Nanobody variants against an antibiotic biosynthesis monooxygenase

The target is an antibiotic biosynthesis monooxygenase from the Terrabacteria group.

Target sequence: MFVHMSIHHPKPGKSEDLIASMHRFGSALEGAAGLREVHTLKDSRTGKLIGLAIWESEEAFRAGVSAARSAVENDPLEDWEEASEGFWLSKV

Starting nanobody, numbered sequentially along the chain: QVQLQESGGGLVQAGGSLRLSCAASGSTFSIYEMGWYRQAPGKEREFVATIIDSGSTFYADSVKGRFTISRDNAKNTVYLQMNSLKPEDTAVYYCAVELERPNFKGLGRLYWGQGTQVTVSS

Here is the predicted structure of the unmutated complex.
Amino acid sequence: MFVHMSIHHPKPGKSEDLIASMHRFGSALEGAAGLREVHTLKDSRTGKLIGLAIWESEEAFRAGVSAARSAVENDPLEDWEEASEGFWLSKV
Amino acid sequence: QVQLQESGGGLVQAGGSLRLSCAASGSTFSIYEMGWYRQAPGKEREFVATIIDSGSTFYADSVKGRFTISRDNAKNTVYLQMNSLKPEDTAVYYCAVELERPNFKGLGRLYWGQGTQVTVSS
Repeated sequence: MFVHMSIHHPKPGKSEDLIASMHRFGSALEGAAGLREVHTLKDSRTGKLIGLAIWESEEAFRAGVSAARSAVENDPLEDWEEASEGFWLSKV
Repeated sequence: QVQLQESGGGLVQAGGSLRLSCAASGSTFSIYEMGWYRQAPGKEREFVATIIDSGSTFYADSVKGRFTISRDNAKNTVYLQMNSLKPEDTAVYYCAVELERPNFKGLGRLYWGQGTQVTVSS
């Protein structure tokens, strides 16, 4: 099991634009070999947005993620979010 | 932008070896990560191997112990030494590079070469 997680800090009034971008990213992953689940999540206490993709392996993630990156590469994310962070996670 | 040129592909018998090279050229960019992917006819592209600027490597399980990735930072060139080749290694091999440290979801933008054909006969 390999997990790609992202944390996004939306700018005031821009959460919907950012969510739409995260959905385009997740939609571009659908059908990728070894993808188990993909979710766009909101932290109800802080309003942070979480992208979560669960994969069979890191190899599958590396093979499948480039299409998703390309699907949103021209989004003006600096207008919609203060920052984002990404995590490449293995089960321990 | 960055331009990538793969070389070293060809036809080889099972058990043989090939060495792929990929030279990156363009403006003055630092290259964070260089790697190889492959795609066989009718199949999805799969990850093969990668190496970052510090020299750390990661391999797909199917190639561990048979393939070795290395890079020459002065030449902005990545190499893939492929030993003990099998017919299932037959694919178009693509070079990919990431120019800067990941800042978007922990992902950098990847640039791709045109690919080089590797054919392993049984």

Every structure and every outcome described here is computed by a structure prediction model, and none has been checked by experiment.

1. In the nanobody's CDR3, Gly106 makes a backbone hydrogen bond to the target's Trp88. Does the Gly106 to Asn variant retain less predicted affinity for the target than the best design so far, which is the starting nanobody? Yes, it retains far less, and the starting design stands. The model no longer settles on a placement for the binder. Asn brings a larger, polar side chain to a spot where Gly has none, which may be more than this close contact can take.

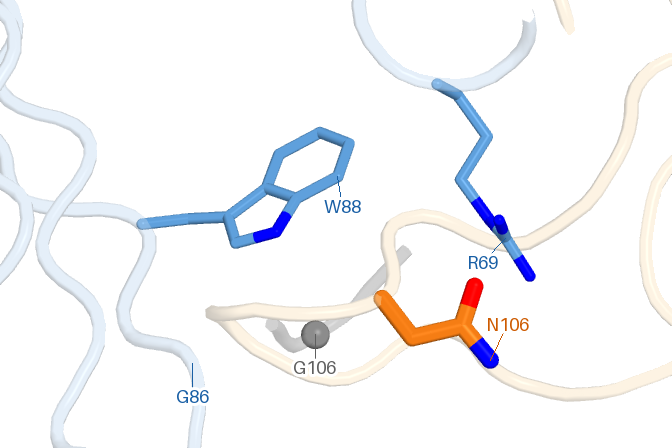
Gly106 to Asn, laid onto the earlier design's pose, with the old residue gray, the new side chain orange and the target's Arg69, Gly86 and Trp88 blue. These views use one predicted model apiece and draw its polar contacts as dashes; the text counts only contacts that most of the models share.

2. Three binder residues with only slight contacts change together: Thr50 (CDR2) lies near the target's Arg62, Asn103 (CDR3) near Ser84, and Gly108 (CDR3) near Arg69. Does the variant with Thr50 to Asp, Asn103 to His and Gly108 to Glu lose affinity for the target? Yes, a large loss is predicted, and none of the edits is kept. Again no reliable pose emerges. The old contacts do not explain this, since new acids near two arginines might have been expected to help, and the three edits cannot be told apart.

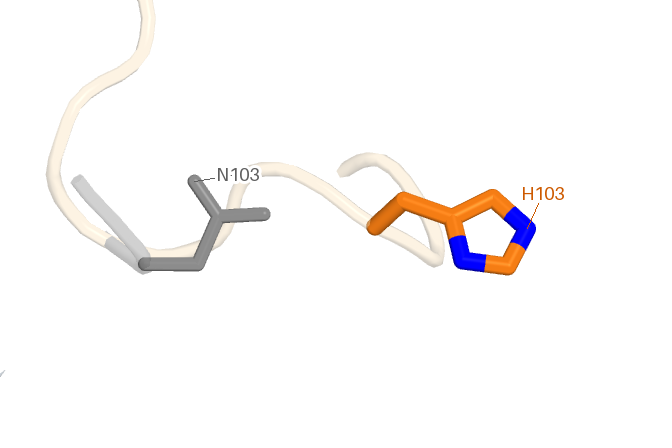
Asn103 to His, laid onto the earlier design's pose, where no target residue is close enough to be drawn.

3. Lys105 in CDR3 makes a backbone hydrogen bond to the target's His4, a side-chain hydrogen bond to His8, and packs against Ser6, His8 and Phe25. Nearby, Leu107 nestles among His4, Phe25, Val65, Arg69 and Trp88. I'd be very thankful if you could tell me whether the Lys105 to Tyr, Leu107 to Gln variant is predicted to lose or gain affinity relative to the best design so far. It loses affinity, by a wide margin, so both old residues stay. The binder's position becomes uncertain. Gln is polar where Leu met a largely greasy patch, which may contribute, though either edit could be to blame.

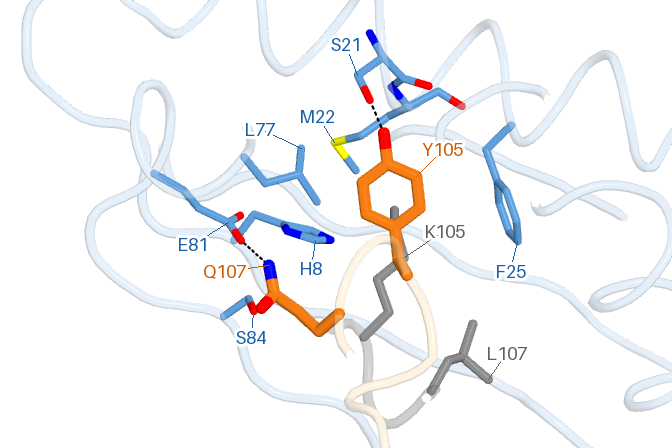
Lys105 to Tyr and Leu107 to Gln, with the target's His8, Ser21, Met22, Phe25, Leu77, Glu81 and Ser84.

4. Glu33 in CDR1 forms a salt bridge with the target's Arg62, and Phe58 in CDR2 packs on Glu58, Glu59 and Arg62. Lys105 has the contacts described above. Comment on whether Glu33 to Asp, Phe58 to Met and Lys105 to Ile together favour or disfavour binding to the target. They are predicted to disfavour it strongly, and the starting design still leads. No trustworthy pose remains. Asp is shorter than Glu, Met lacks an aromatic ring and Ile lacks a charge; any of these losses could matter, and the variant does not separate them.

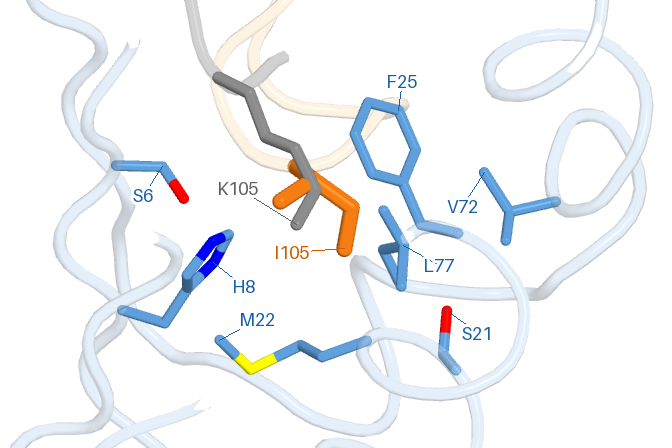
Lys105 to Ile, with the target's Ser6, His8, Ser21, Met22, Phe25, Val72 and Leu77.

5. Gly55 and Ser56 in CDR2 have no steady contact with the target, and Asn103 only grazes Ser84. Does the variant with Gly55 to Arg, Ser56 to Arg and Asn103 to Arg retain less predicted affinity than the best design so far? No, it holds more, and all three arginines are carried forward. The pose shifts. Arg56 now forms a salt bridge with the target's Glu58, though it also sits near the like charge of Arg62, while Arg103 pairs backbone to backbone with Ser84. Arg55 still touches nothing steadily. Elsewhere, Glu33 gains a salt bridge with Arg69, while Phe104 gives up its packing on Phe25 and Arg69. The new charge pair with Glu58 may help, but the credit is shared.

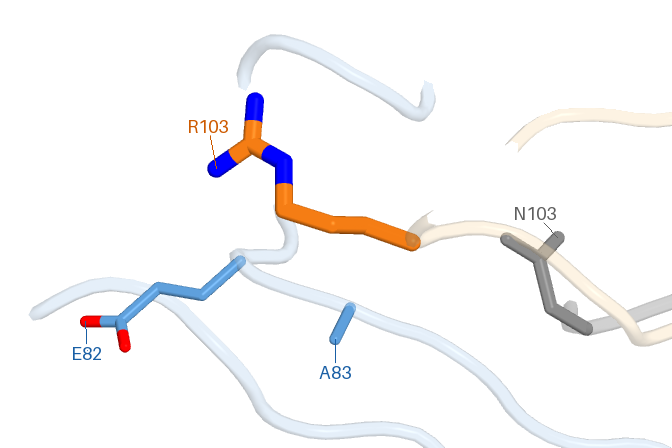
Asn103 to Arg, with the old binder laid onto the new pose, beside the target's Glu82 and Ala83.

6. Leu110, near the end of CDR3, packs on the target's Arg69. Does the Leu110 to Ala variant lose affinity for the target? Yes, much affinity is lost in the prediction, and Leu110 stays. The model cannot place this variant with confidence. Ala is smaller and offers less surface to lie against the arginine, a likely part of the cost.

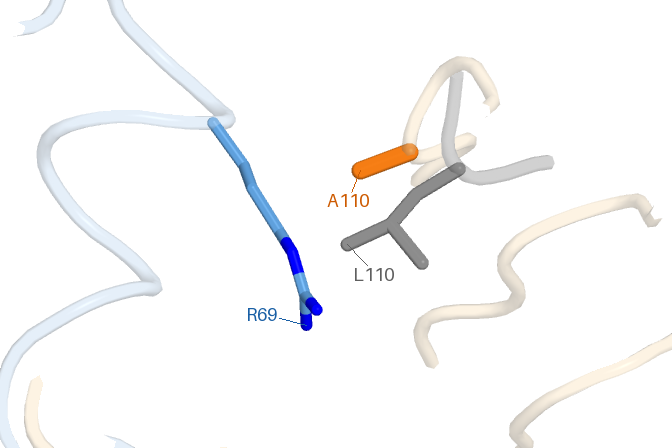
Leu110 to Ala, with the target's Arg69.

7. Glu98 in CDR3 forms a salt bridge with the same Arg69. I'd be very thankful if you could tell me whether the Glu98 to Ser variant is predicted to lose or gain affinity relative to the best design so far. It gains affinity, and Ser98 is carried forward. The new side chain merely brushes Arg69. The contacts do not explain the improvement, since a salt bridge disappears and nothing visible replaces it.

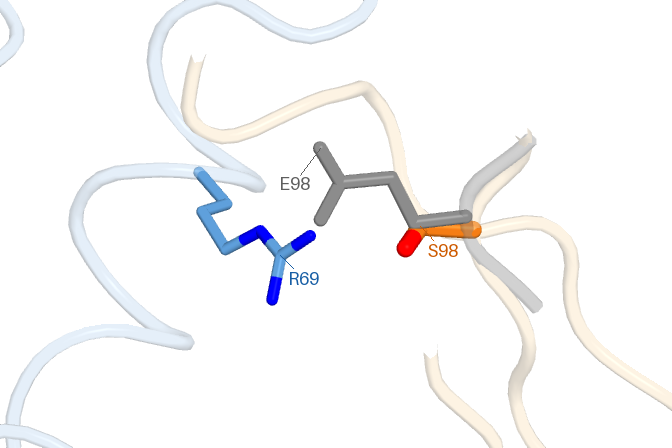
Glu98 to Ser, with the target's Arg69.

8. Ile52 in CDR2 packs on the target's Arg62, whereas Phe29 in CDR1 and Glu100 in CDR3 make no steady contact. Comment on whether Phe29 to Tyr, Ile52 to Leu and Glu100 to Arg together favour or disfavour binding to the target. They are predicted to favour it, and all three are carried forward. Leu52 still packs on Arg62, and Tyr29 and Arg100 remain without steady contacts. Glu33 now bridges Arg62 as well as Arg69, and Arg56 no longer crowds Arg62 with its like charge. Better-matched charges around Arg62 may be the reason, but no single edit can claim the gain.

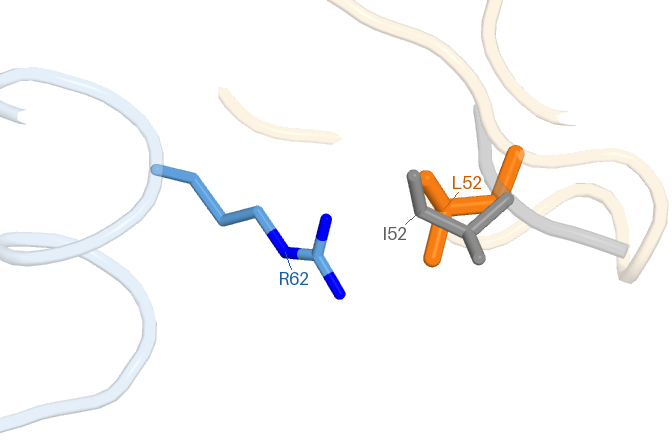
Ile52 to Leu, with the target's Arg62.

9. Tyr32 in CDR1 skims the target's Arg62 and Trp88. Arg103 uses its side chain to hydrogen-bond the backbone of Glu82 and its own backbone to pair with Ser84, while Leu110 packs on Arg69. Does the variant with Tyr32 to Met, Arg103 to His and Leu110 to Tyr retain less predicted affinity than the best design so far? Yes, it retains far less, and the edits are dropped. His103 keeps the backbone pairing but not the bond to Glu82, Met32 has no steady contact, and Tyr110 adds a hydrogen bond to Arg69 while still packing there. Losing the Arg103 side-chain bond may hurt, though the edits are not separated.

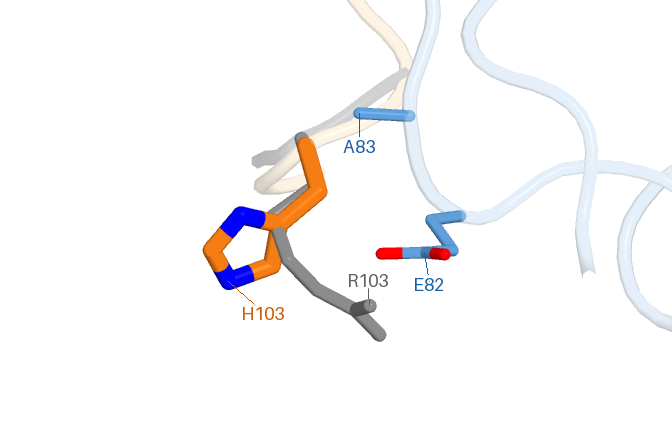
Arg103 to His, with the target's Glu82 and Ala83.

10. Ser98 barely meets the target's Arg69. Arg101 packs on Glu78 and forms a salt bridge with it, and Phe104 covers Glu78, Glu81, Glu82 and Ala83. Does the variant with Ser98 to Gly, Arg101 to Lys and Phe104 to Val lose affinity for the target? Yes, a clear loss is predicted, and the best design so far is unchanged. Gly98 and Lys101 have no steady contacts, and Val104 just reaches Ser84. Glu33 also loses its bridge to Arg62, and Lys105 its backbone pairing with Gly86. Val is smaller than Phe and lacks its ring, so the lost coverage may matter, alongside the other changes.

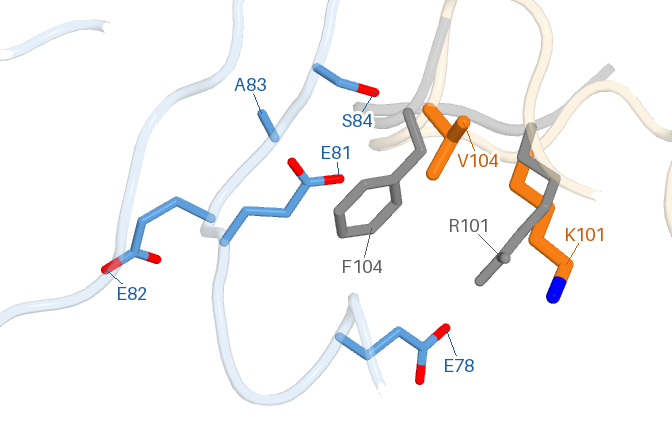
Phe104 to Val and Arg101 to Lys, with the target's Glu78, Glu81, Glu82, Ala83 and Ser84.

11. Tyr32 and Arg103 are as before, and Leu107 now packs on the target's His4, Phe25, Phe61 and Arg69, with a backbone hydrogen bond to Arg69. I'd be very thankful if you could tell me whether the variant with Tyr32 to Arg, Arg103 to His and Leu107 to Phe is predicted to lose or gain affinity relative to the best design so far. It loses a great deal, so none of the edits is retained. Phe107 still packs widely, on His4, Phe61, Val65, Arg69 and Trp88, but its backbone bond is gone. His103 touches Ala83 and keeps only the backbone pairing with Ser84. Arg32 finds no steady contact, and Glu33 loses its bridge to Arg62. An extra positive charge near Arg62 may be unwelcome, but the edits arrive together.

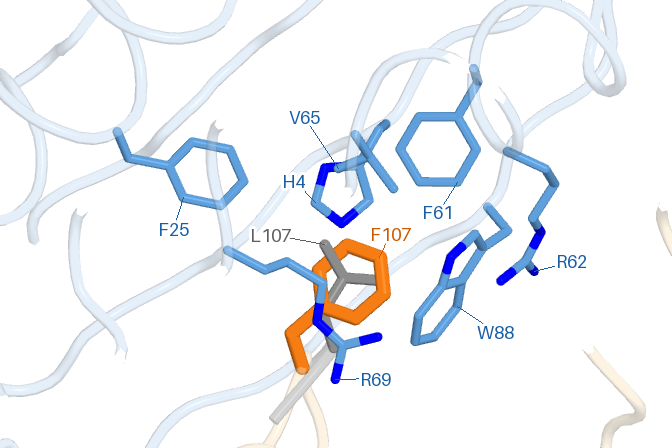
Leu107 to Phe, with the target's His4, Phe25, Phe61, Arg62, Val65, Arg69 and Trp88.

12. Phe58, Leu107 and Leu110 still hold the packing positions described above: Phe58 against the target's Glu58, Glu59 and Arg62, and the two leucines around Arg69. Comment on whether Phe58 to Tyr, Leu107 to Ile and Leu110 to Val together favour or disfavour binding to the target. They are predicted to disfavour it heavily, and the old trio remains. The pose dissolves into uncertainty. Val110 is smaller than Leu, which may loosen the packing, but the blame cannot be divided.

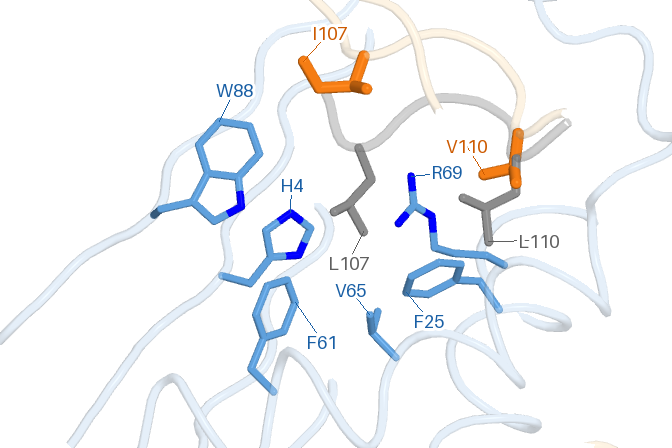
Leu107 to Ile and Leu110 to Val, laid onto the earlier design's pose, with the target's His4, Phe25, Phe61, Val65, Arg69 and Trp88.

13. Glu33 bridges the target's Arg62 and Arg69, Leu52 packs on Arg62, and Leu110 packs on Arg69. Does the variant with Glu33 to Gln, Leu52 to Gln and Leu110 to Tyr retain less predicted affinity than the best design so far? Yes, far less, and the edits go no further. The model finds no dependable placement. Gln is neutral, so it cannot form Glu33's salt bridges, a plausible share of the damage.

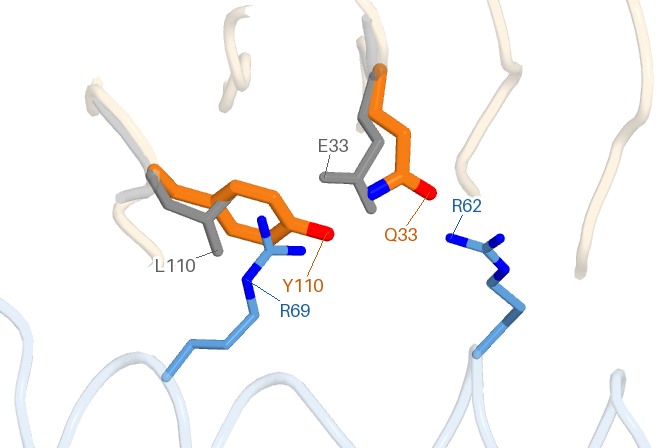
Glu33 to Gln and Leu110 to Tyr, laid onto the earlier design's pose, with the target's Arg62 and Arg69.

14. Leu52 and Leu110 have the contacts just given, and Phe104 packs on the target's Glu78, Glu81, Glu82 and Ala83. Does the variant with Leu52 to Asp, Phe104 to Ile and Leu110 to Ile lose affinity for the target? Yes, a large loss is predicted, and the best design so far holds its place. Asp52 has no steady contact, Ile104 packs on Leu77, Glu78 and Glu81, and Ile110 stays on Arg69. Thr50 and Tyr37 gain hydrogen bonds at Arg62, but the salt bridges from Glu33 to Arg69 and from Arg56 to Glu58 vanish. Those lost charge pairs may outweigh the gains.

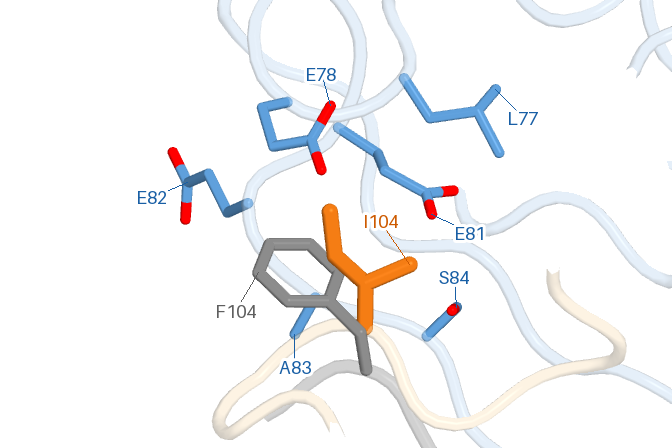
Phe104 to Ile, with the target's Leu77, Glu78, Glu81, Glu82, Ala83 and Ser84.

15. Phe58 packs on the target's Glu58, Glu59 and Arg62, and here it changes alone. I'd be very thankful if you could tell me whether the Phe58 to Tyr variant is predicted to lose or gain affinity relative to the best design so far. It loses affinity, plainly though not drastically, and Phe58 stays. Tyr58 gains a hydrogen bond to Glu58 and still packs on Glu58 and Arg62, but no longer on Glu59. The added polar group does not seem to repay the lost packing.

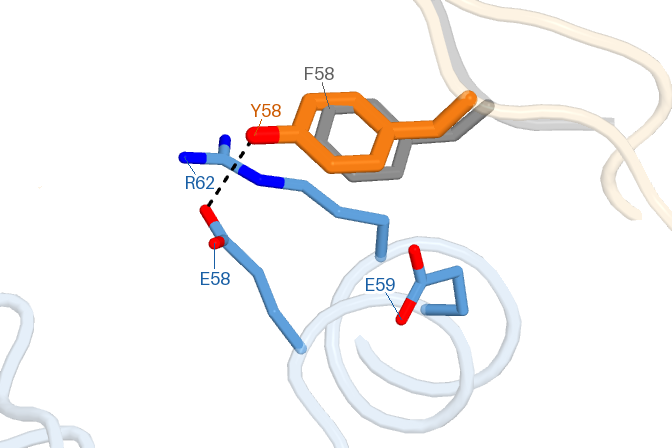
Phe58 to Tyr, with the target's Glu58, Glu59 and Arg62.

16. Arg55 has no steady contact, and Gly106 lies lightly against the target's Ser84, Glu85, Gly86 and Trp88. Comment on whether Arg55 to Gly, which restores the starting residue, and Gly106 to Ala together favour or disfavour binding to the target. They are predicted to favour it, and both are carried forward. Ala106 and Lys105 each make a backbone hydrogen bond to Ser84, Leu107 packs on Val65 but gives up its backbone bond to Arg69, and Arg109's side chain reaches the backbone of Glu73. Ala is small enough to sit close to the strand, which may help, but the two edits are not separated.

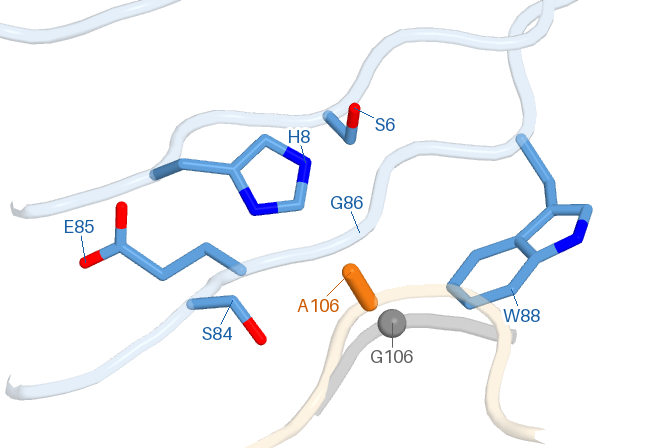
Gly106 to Ala, with the target's Ser6, His8, Ser84, Glu85, Gly86 and Trp88.

17. Arg103 bonds the backbone of the target's Glu82 through its side chain and pairs with Ser84 through its backbone; Arg109 holds the backbone of Glu73. Does the Arg103 to Tyr, Arg109 to Leu variant retain less predicted affinity than the best design so far? Yes, far less, and both arginines stay. No convincing pose is found. Leu has no polar group with which to replace Arg109's side-chain bond, which may be part of the cost.

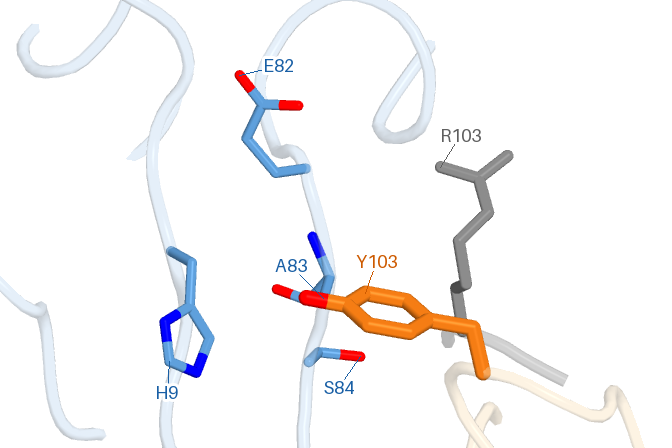
Arg103 to Tyr, laid onto the earlier design's pose, with the target's His9, Glu82, Ala83 and Ser84.

18. Phe58 changes alone once more, from the same packing on the target's Glu58, Glu59 and Arg62. Does the Phe58 to His variant lose affinity for the target? Yes, a large loss is predicted, and Phe58 is kept. His58 packs on Glu58 and Arg62 but not Glu59. Further off, Leu107 leaves Val65, Arg109 loses its bond to Glu73, and Asp61 sits near the like charge of Glu59. A smaller, more polar ring probably packs less well here.

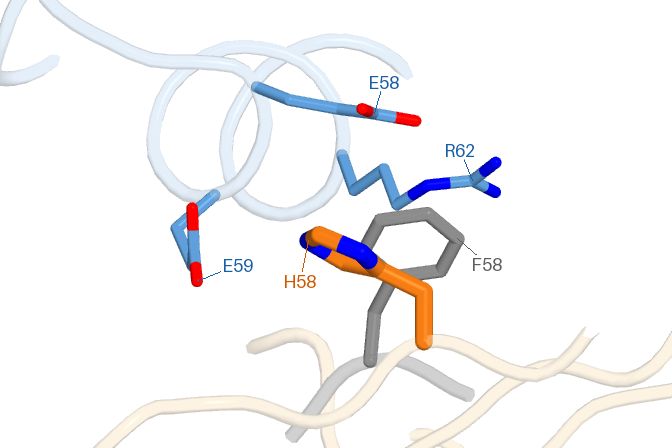
Phe58 to His, with the target's Glu58, Glu59 and Arg62.

19. Leu107 packs on the target's His4, Phe61, Val65 and Arg69, and Leu110 on Ser66 and Arg69. I'd be very thankful if you could tell me whether the Leu107 to Tyr, Leu110 to Glu variant is predicted to lose or gain affinity relative to the best design so far. It loses affinity, and heavily, so both leucines remain. The model gives no settled pose. Both replacements are more polar than Leu, which may spoil the packing, though the two effects cannot be separated.

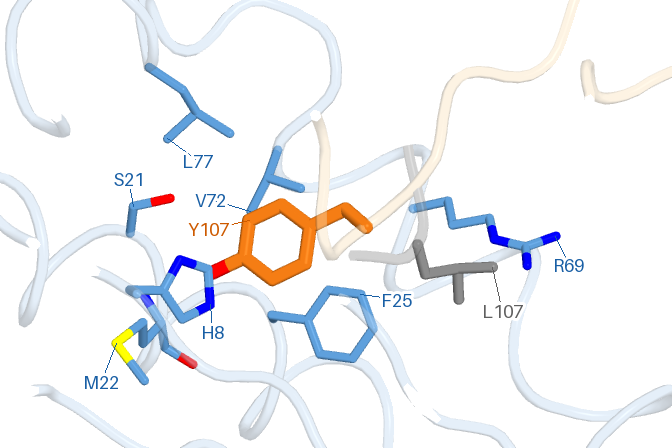
Leu107 to Tyr, with the target's His8, Ser21, Met22, Phe25, Arg69, Val72 and Leu77.

The best design overall is the Arg55 to Gly, Gly106 to Ala variant, predicted to bind far better than the starting nanobody. It differs from that start by Phe29 to Tyr, Ile52 to Leu, Ser56 to Arg, Glu98 to Ser, Glu100 to Arg, Asn103 to Arg and Gly106 to Ala.

Final sequence: QVQLQESGGGLVQAGGSLRLSCAASGSTYSIYEMGWYRQAPGKEREFVATILDSGRTFYADSVKGRFTISRDNAKNTVYLQMNSLKPEDTAVYYCAVSLRRPRFKALGRLYWGQGTQVTVSS

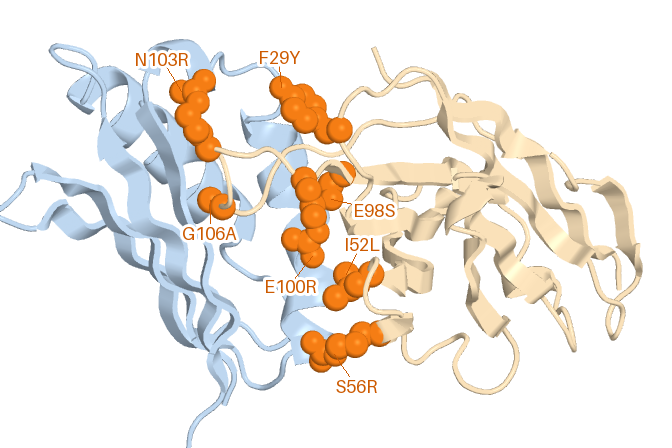
The whole final complex, with the target pale blue, the binder pale orange and the side chains that differ from the start shown as orange spheres.

What does this target want from a binder? The predictions favor greasy side chains around the target's arginines. The clearest evidence is at binder position 58, where Phe outdoes both Tyr and His in single edits, and at 110, where cutting Leu to Ala alone is costly. Leu107, Leu52 and Phe104 appear to play similar parts, but their replacements were tried only in combinations.

They also favor matched charge: Glu33 facing Arg62 and Arg69, Arg56 facing Glu58, and Arg101 facing Glu78. Arg103 and Arg109 seem useful for reaching the target's backbone. Support for each of these is shared with other edits. Nor is every salt bridge worth keeping, since replacing Glu98 with Ser helps for reasons the contacts do not show.

At position 106, a small residue is the safer choice: Asn alone does badly, while Ala belongs to a favorable pair. What the predictions advise against is a polar replacement for Phe58, a trimmed Leu110 and a bulky residue at 106. More tentatively, they also caution against a neutral residue at 33 and polar ones at 52 or 107.